The starting design is an 84-residue helical minibinder that lays its first and fourth helices across the strands of its target, an elongation factor P C-terminal domain-containing protein from Candidatus Riesia pediculischaeffi.

Target sequence: MGSIIITDSILEIRSIYIYNDRNFWFFMGEEGYDQFCISKERIKDQVDLIPNQLRCDVIFWKDRPISIRLPKFVTLKVIHTVDKKEFGDRCVGEWKSVILQTGAIIKVPYFIRVGDTIKINTKERTYESRCRVRS

Starting binder sequence: DEEDEGNDEGLSPEERFRKYTRRFFRLVKKLLKSKLSLDKKLKTFGKMIEKHLSKPKKLKAVKENPELFEKMISSLANVIKEFN

Predicted complex (target, then binder):
């Protein structure tokens, strides 16, 4: 009795984020649903944590994609740092804000520089570690 | 082409783009699952793009949304490289 509505209508499809236009984010389903899209409005709180080619789960209701479940961690590139004029350069050990490639603003340790790729906890929206990259 | 799903004149450019890229996504998905080497997958992907653009209705949809097509192709190429 209690399961008939929820279980019949909800599917989770492992998918890869491919691209977006202004209004829709487009995915490729790994098992079925070769191409589909989700409106920005349904995922607006997550779009700034979706790097290109992200593998994630997409939640379907009655064959319509309605939300996504991000992996626990994603990796994103730092594109800007935010300077603090009031305190000068003497705040060694403090964390600073940076802007990531997707537009997300995250607090990171002082040694993180523009161009670094960092690992982000998607649930907490927190810095996890720096990724090694070759320049 | 082979799956003309009716009259296109009521569709927006974005709707035509989605209609005419549906099969392309299916073919890329098959390519990803194949046992070809990365080099062969990328060469096949290039030939798939050429074939797609050789079909008049698909070419028209691309010309209506050239930046969106470029985004899609670039992302799919990266998927092939990363999920090889």
């Amino acid at each position: 009795m209690g399961s008939i509505i929820i279980t019949d209508s909800i599917l989770e499809i492992r998918s890869i984020y491919i691209y977006n236009d202004r209004n829709f984010w487009f995915f490729m389903g790994e098992e079925g649903y070769d191409q589909f899209c989700i409106s920005k409005e349904r995922i607006k709180d997550q779009v700034d944590l979706i790097p290109n080619q992200l593998r994630c789960d997409v939640i379907f209701w009655k064959d319509r994609p309605i939300s996504i479940r991000l992996p626990k961690f994603v990796t994103l590139k730092v594109i800007h740092t935010v300077d603090k004029k009031e305190f000068g350069d003497r705040c060694v050990g403090e964390w600073k804000s940076v802007i990531l490639q997707t537009g997300a603003i995250i607090k990171v340790p002082y040694f993180i520089r523009v161009g670094d790729t960092i690992k982000i906890n998607t649930k907490e929206r927190t810095y996890e570690s720096r990724c090694r990259v070759r320049s | 082409d082979e799956e003309d799903e009716g009259n296109d004149e009521g569709l927006s450019p974005e709707e035509r783009f989605r209609k005419y890229t549906r099969r392309f996504f299916r073919l890329v998905k098959k390519l990803l699952k194949s046992k070809l080497s990365l080099d062969k997958k990328l060469k096949t992907f290039g030939k798939m793009i050429e074939k797609h653009l050789s079909k008049p209705k698909k070419l028209k949809a691309v010309k209506e949304n050239p930046e969106l097509f470029e985004k899609m192709i670039s992302s799919l190429a990266n998927v092939i490289k990363e999920f090889n």

On helix 1, the binder's Phe25 nestles among the target's Ile18, Tyr19, Met28, Asp34 and Gln35, while its Lys29 forms a salt bridge with the target's Asp34. On helix 4, Leu68 and Met72 lean against the target's Tyr19, Ser75 and Leu76 meet its Ile18, and Val79 and Phe83 reach its Ile16.

All structures and binding effects here come from computation and would need experiments to confirm them. Each variant carries one or two swaps and is compared with the parent, the best design up to that point.

R18V, on helix 1, is predicted to be harmless, with no real gain either. The binder's arginine rests against the target's Phe26, and valine keeps that contact while also touching Gln35. This suggests that neither a long side chain nor a positive charge is essential here. The parent stays as it is.

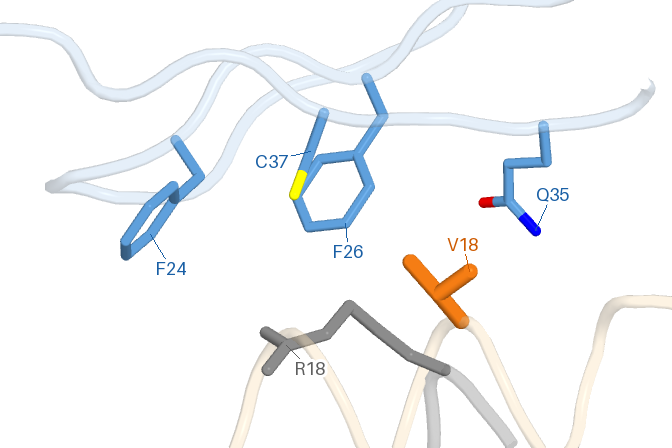
R18V beside the target's Phe24, Phe26 and Gln35, with the old side chain in gray, the new one in orange and target residues in blue. Only one of the repeated predictions is pictured each time, with dashes for its possible hydrogen bonds; the text counts only contacts that most of the models share.

K29Y, further along the same helix, is predicted to be harmful. Lysine pairs with the target's Asp34, touches Met28 and hydrogen-bonds to the backbone of Gly29 and Gly32. Tyrosine instead lies along the target's Glu31, Gly32 and Tyr33. A neutral ring cannot make a salt bridge, and its new contacts apparently fail to compensate, so lysine is kept.

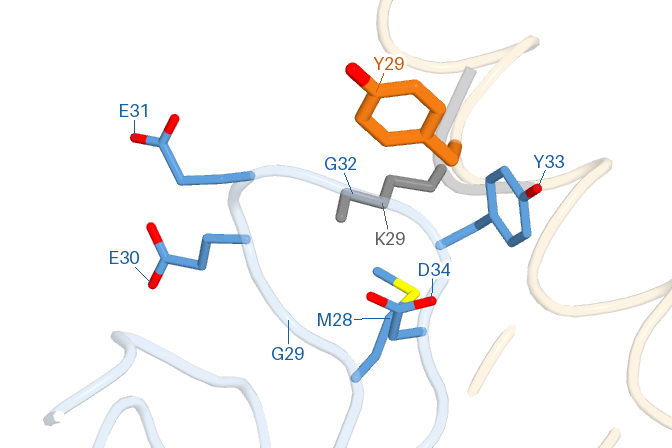
K29Y with the target's Met28, Glu31, Gly32, Tyr33 and Asp34.

Together, R18H and L68A are predicted to be helpful. Histidine keeps the arginine's contact with the target's Phe26. On helix 4, alanine still touches the target's Tyr19 but lacks the leucine's contact with Asp21. The binder's Glu14 also gains a salt bridge to the target's Arg22. Removing a greasy side chain from beside an aspartate may help, though neither swap can be credited separately. Both go into the new parent.

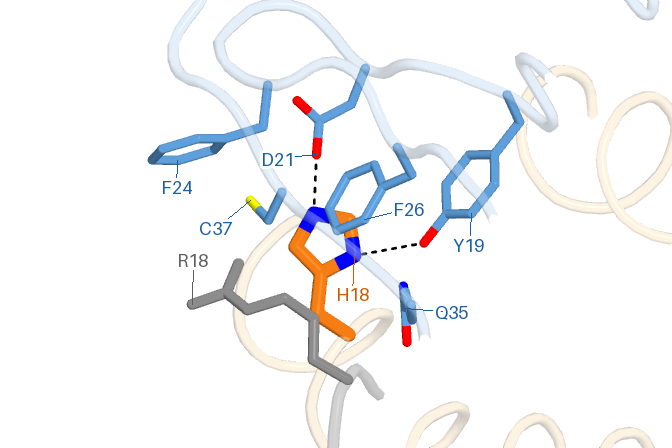
R18H near the target's Asp21, Phe24 and Phe26.

The prediction for M72E, on helix 4, is that it is very harmful. Methionine lies against the target's Tyr19, whereas with glutamate the binder has no reliably modelled placement at all. A likely reason is the cost of stripping water from a charged group to press it against an aromatic ring. Methionine stays.

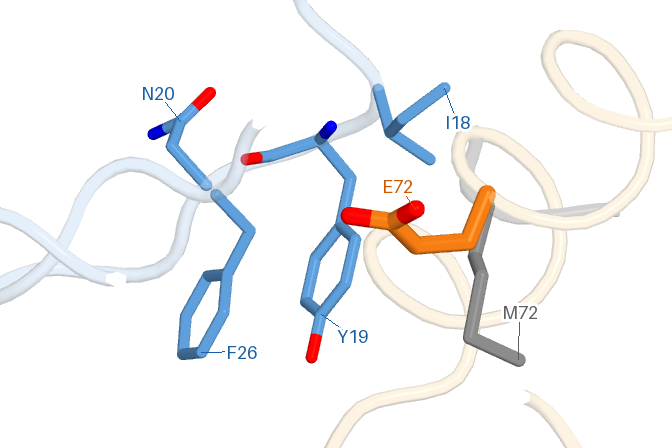
M72E laid onto the parent's pose, with the target's Ile18, Tyr19 and Phe26.

Next door, K71E is predicted to be harmful. The parent's Lys71 hydrogen-bonds to the target's Tyr17 and lies along Tyr17 and Tyr19. Glutamate preserves these contacts and adds one with Asn52, while the binder's Glu14 loses its salt bridge to the target's Arg22. The local contacts do not explain the setback, but aromatic faces generally suit a positive neighbour better than a negative one. The swap is dropped.

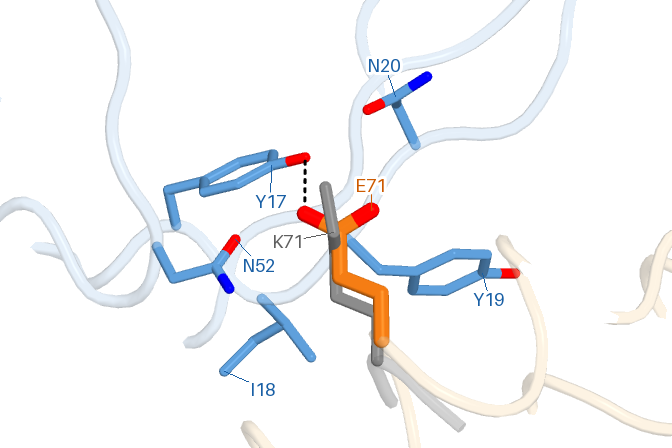
K71E among the target's Tyr17, Tyr19 and Asn52.

M72A combined with L76M is also predicted to be harmful. Alanine at 72 still touches the target's Tyr19, and methionine at 76 keeps the leucine's contact with Ile18 while extending to Met28. Meanwhile the binder's Phe25 loses touch with that same Met28. Alanine may cover too little of the tyrosine, or the new methionine may displace Phe25; the pair leaves this open. Neither swap is kept.

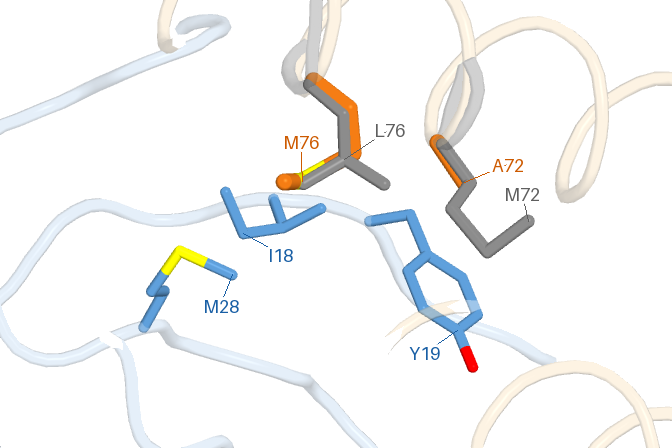
L76M and M72A facing the target's Ile18, Tyr19 and Met28.

Pairing K71E with E82R is predicted to be very harmful. This time Glu71 touches only the target's Tyr19 and loses Tyr17. In the parent, the binder's Glu82 forms a salt bridge with the target's Arg55. Arginine there touches the target's Ile16 and hydrogen-bonds to the Gln53 backbone, but puts one positive charge beside another. Since K71E alone costs less, this repulsion plausibly adds to the damage. The parent is unchanged.

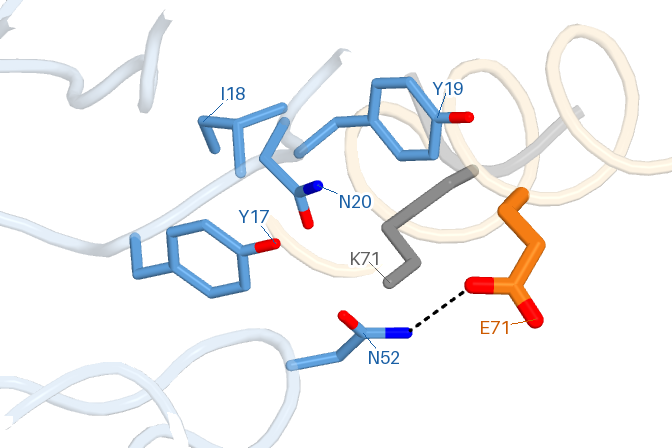
K71E with the target's Tyr17, Tyr19 and Asn52.

F25T with V79L is predicted to be severely harmful. In the parent, Phe25 contacts the target's Tyr19, Met28 and Gln35, and Val79 contacts its Ile16 and Met28. The variant settles into no dependable pose. Trading a broad ring for a small polar side chain could hollow out the interface, though crowding by leucine could also contribute. Both swaps are discarded.

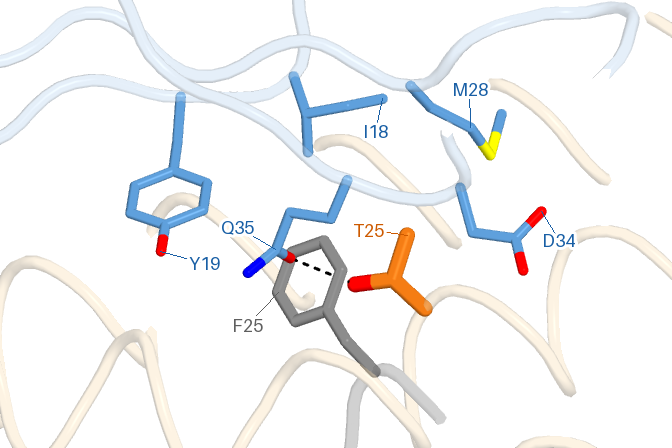
F25T with the target's Ile18, Tyr19, Met28 and Gln35.

Near the end of helix 4, F83M is predicted to be harmless, leaving the design about level. Phenylalanine touches the target's Ile16, Glu30 and Tyr33, and methionine keeps the latter two. A flexible nonpolar chain seems able to stand in for the ring, but with nothing gained, the parent retains Phe83.

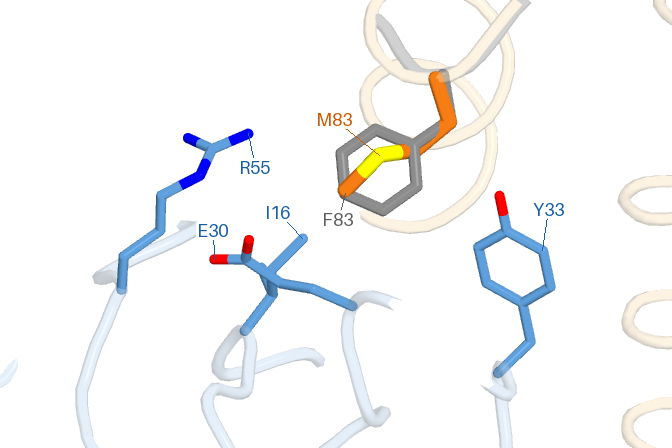
F83M near the target's Ile16, Glu30 and Tyr33.

F17E, on helix 1, is predicted to be helpful. Phenylalanine rests on the target's Tyr19, while glutamate gives up that contact and sits near the like-charged Asp21, which alone would look unfavourable. However, the binder's Thr21 now touches and hydrogen-bonds to the target's Tyr19, and its His18 reaches the target's Phe24. Removing the ring may let these neighbours settle closer, outweighing the repulsion and the loss of Glu14's salt bridge. This variant becomes the parent.

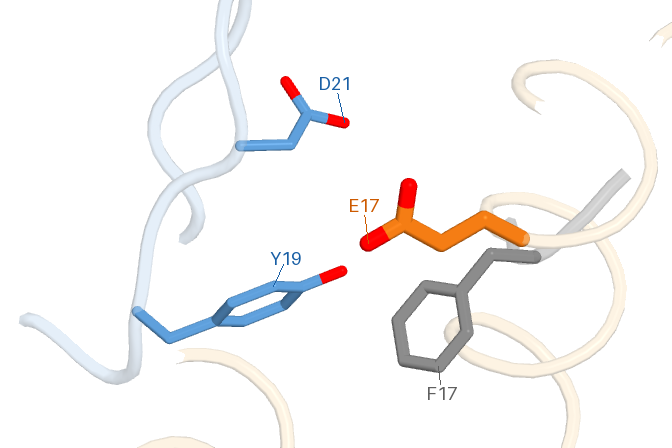
F17E beside the target's Tyr19 and Asp21.

On this new parent, K29Y is predicted to be very harmful. Tyrosine retains the lysine's contact with the target's Tyr33 but forfeits the salt bridge to Asp34. The binder's Thr21 also shifts its hydrogen bond from the target's Tyr19 to Gln35. Setbacks in two different backgrounds support the idea that this charge pair matters, and Lys29 remains.

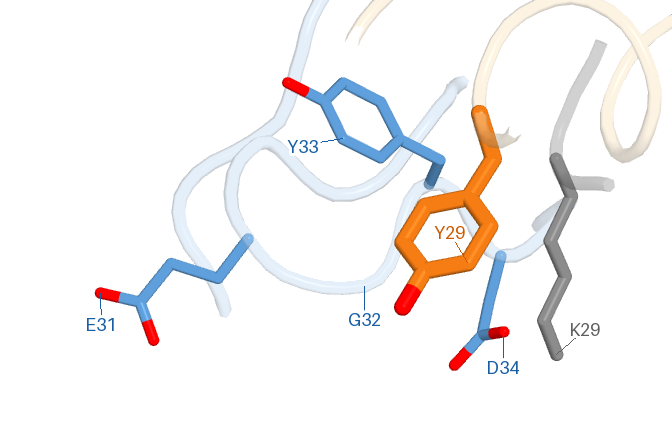
K29Y alongside the target's Gly32, Tyr33 and Asp34.

The double swap L32W and L76K is predicted to be strongly harmful. The parent's Leu32, on helix 1, touches the target's Tyr33, and its Leu76, on helix 4, touches Ile18. With both replaced, no trustworthy complex emerges. Lysine would bring a charge to a nonpolar patch and tryptophan would need much more room, so either could be responsible. Both leucines stay.

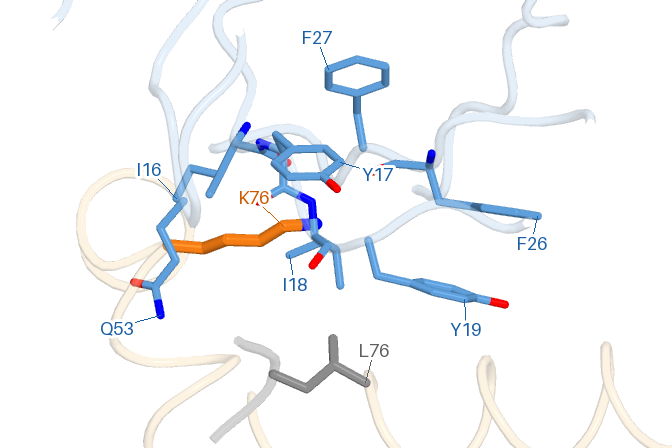
L76K laid onto the parent's pose, near the target's Ile16, Ile18 and Tyr19.

F25A on its own is predicted to be very harmful. The ring spans the target's Ile18, Met28 and Gln35, and reducing it to a methyl group leaves the binder without a well-defined position. This isolates what the earlier threonine variant only suggested: Phe25 appears to be an anchor that a small side chain cannot replace. It is retained.

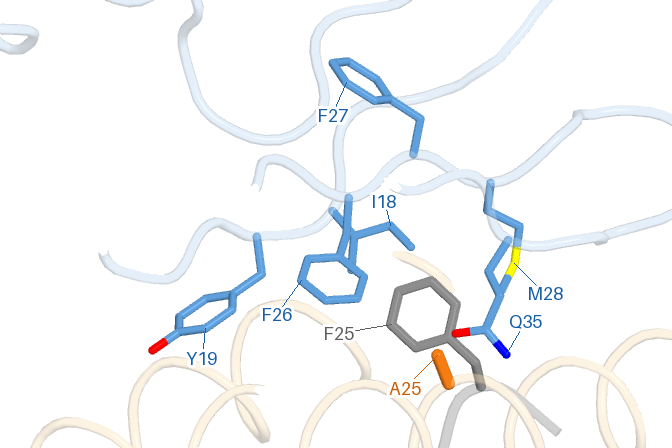
F25A with the target's Ile18, Met28 and Gln35.

M72F is predicted to be markedly harmful. Phenylalanine keeps the methionine's contact with the target's Tyr19 and adds Ile18, but the binder's Thr21 loses its hydrogen bond to the target's Tyr19 and its contact with Phe26. The rigid ring may disturb the fit of helix 1. Considered with the glutamate and alanine variants, this suggests that position 72 needs a flexible, medium-sized nonpolar chain. Met72 stays.

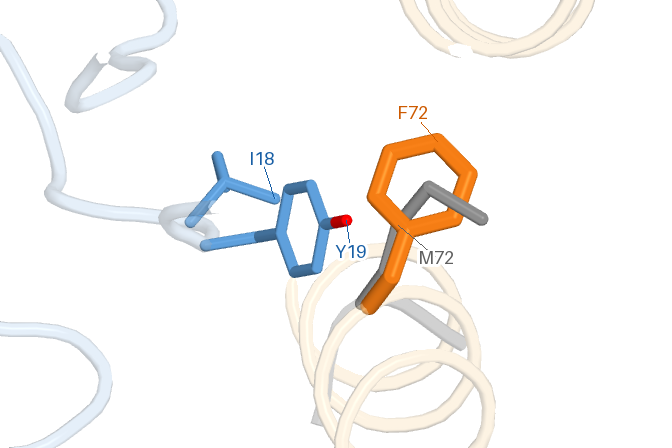
M72F against the target's Ile18 and Tyr19.

K47E, on helix 2, is predicted to be helpful. Neither lysine nor glutamate makes lasting contact with the target from here. The visible change is on helix 1, where the binder's Glu17 now hydrogen-bonds to the target's Tyr19 and nestles against Tyr19 and Asp21. The contacts do not reveal how the distant swap acts, though altered overall charge or helix positioning could play a part. Glu47 is carried into the new parent.

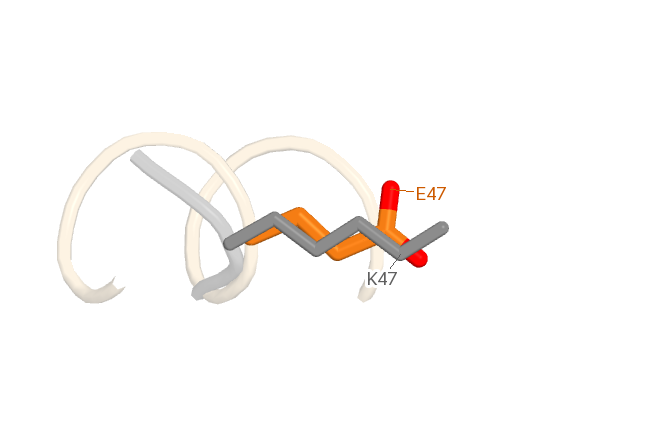
K47E, with no target residue near enough to be drawn.

A68V adds little bulk yet is predicted to be very harmful. Both side chains touch the target's Tyr19. With valine, the binder's Phe25 also reaches that tyrosine, but its Glu17 loses hold of the target's Tyr19 and Asp21. Space may be tight here, and valine's branching also suits a helix poorly. That reading fits the earlier gain when leucine gave way to alanine alongside R18H. Ala68 is kept.

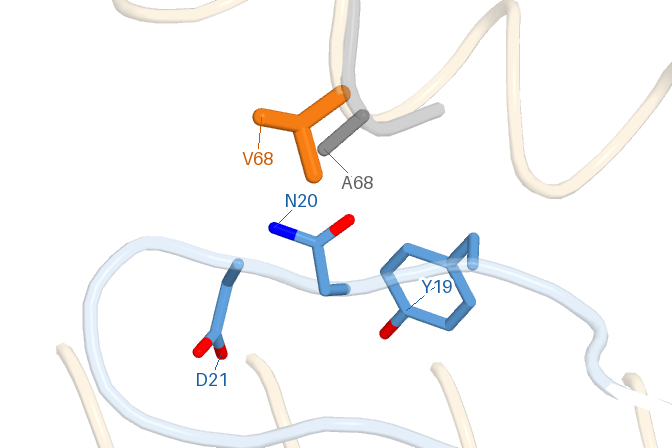
A68V near the target's Tyr19, Asn20 and Asp21.

K71Q is predicted to be harmful. Glutamine preserves the hydrogen bonds that lysine now makes to the target's Tyr17 and Asn52, and adds one to the Ile18 backbone. However, it no longer lies along the target's Tyr17, and the binder's Glu17 loses its contacts with the target's Tyr19 and Asp21. With both neutral and acidic replacements faring worse, lysine's positive charge or long reach probably matters. The parent stands.

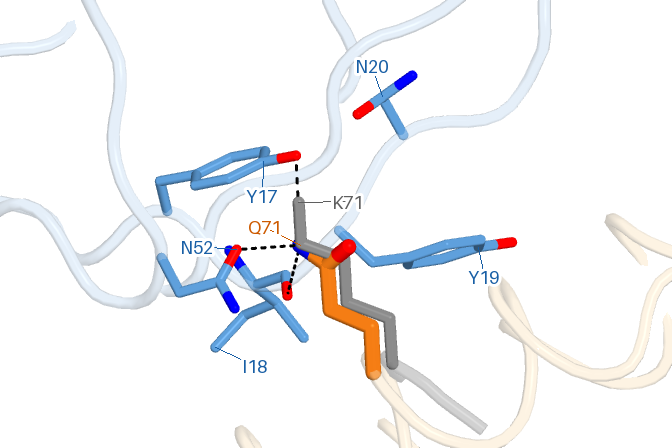
K71Q among the target's Tyr17, Ile18, Tyr19 and Asn52.

Although it conserves the charge, E82D is predicted to be harmful. Glutamate forms a salt bridge with the target's Arg55, whereas aspartate, one carbon shorter, makes no persistent contact with the target. Together with the arginine variant, this suggests that the position needs both a negative charge and enough length to deliver it. Glu82 stays.

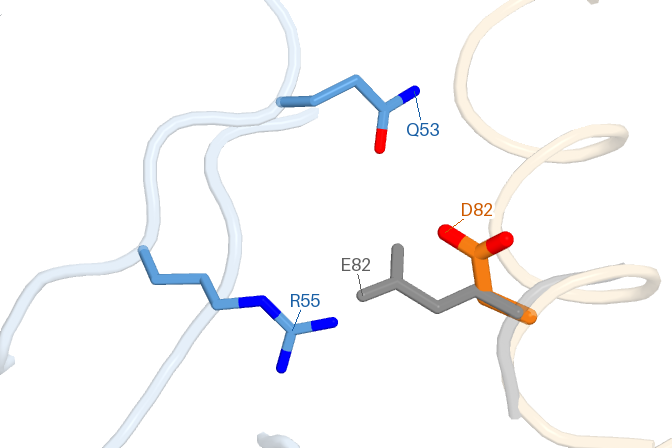
E82D near the target's Gln53 and Arg55.

The best design overall is the parent carrying F17E, R18H, K47E and L68A. It is predicted to be a large improvement on the start, and its interface is modelled with confidence.

Final binder sequence: DEEDEGNDEGLSPEEREHKYTRRFFRLVKKLLKSKLSLDKKLKTFGEMIEKHLSKPKKLKAVKENPEAFEKMISSLANVIKEFN

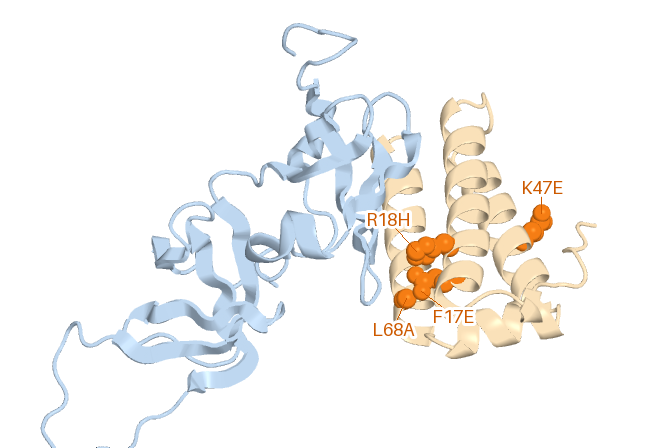
The final complex, with the target in pale blue, the binder in pale orange and the side chains that differ from the start as orange spheres.

For this target, the predictions favor a close-fitting nonpolar centre. The binder's position 25 needs a large ring such as phenylalanine over the target's Ile18 and Met28, with Leu76 beside it on Ile18. Around the target's Tyr19, they favor methionine at 72, alanine at 68 and polar partners at 17 and 21, as supplied by glutamate and threonine.

Around that centre, the favored binder has Lys29 for the target's Asp34, Lys71 for its Tyr17 and Tyr19, and Glu82 for its Arg55. Positions 18 and 83 appear more forgiving, and glutamate is favored at 47 despite lying away from the interface.

The predictions argue against shrinking Phe25, putting a charge or a ring at 72, enlarging Ala68, removing the positive charge at 29 or 71, and shortening or reversing the acid at 82. An added contact is a poor guide on its own, since several variants gain one and are still predicted to bind less well.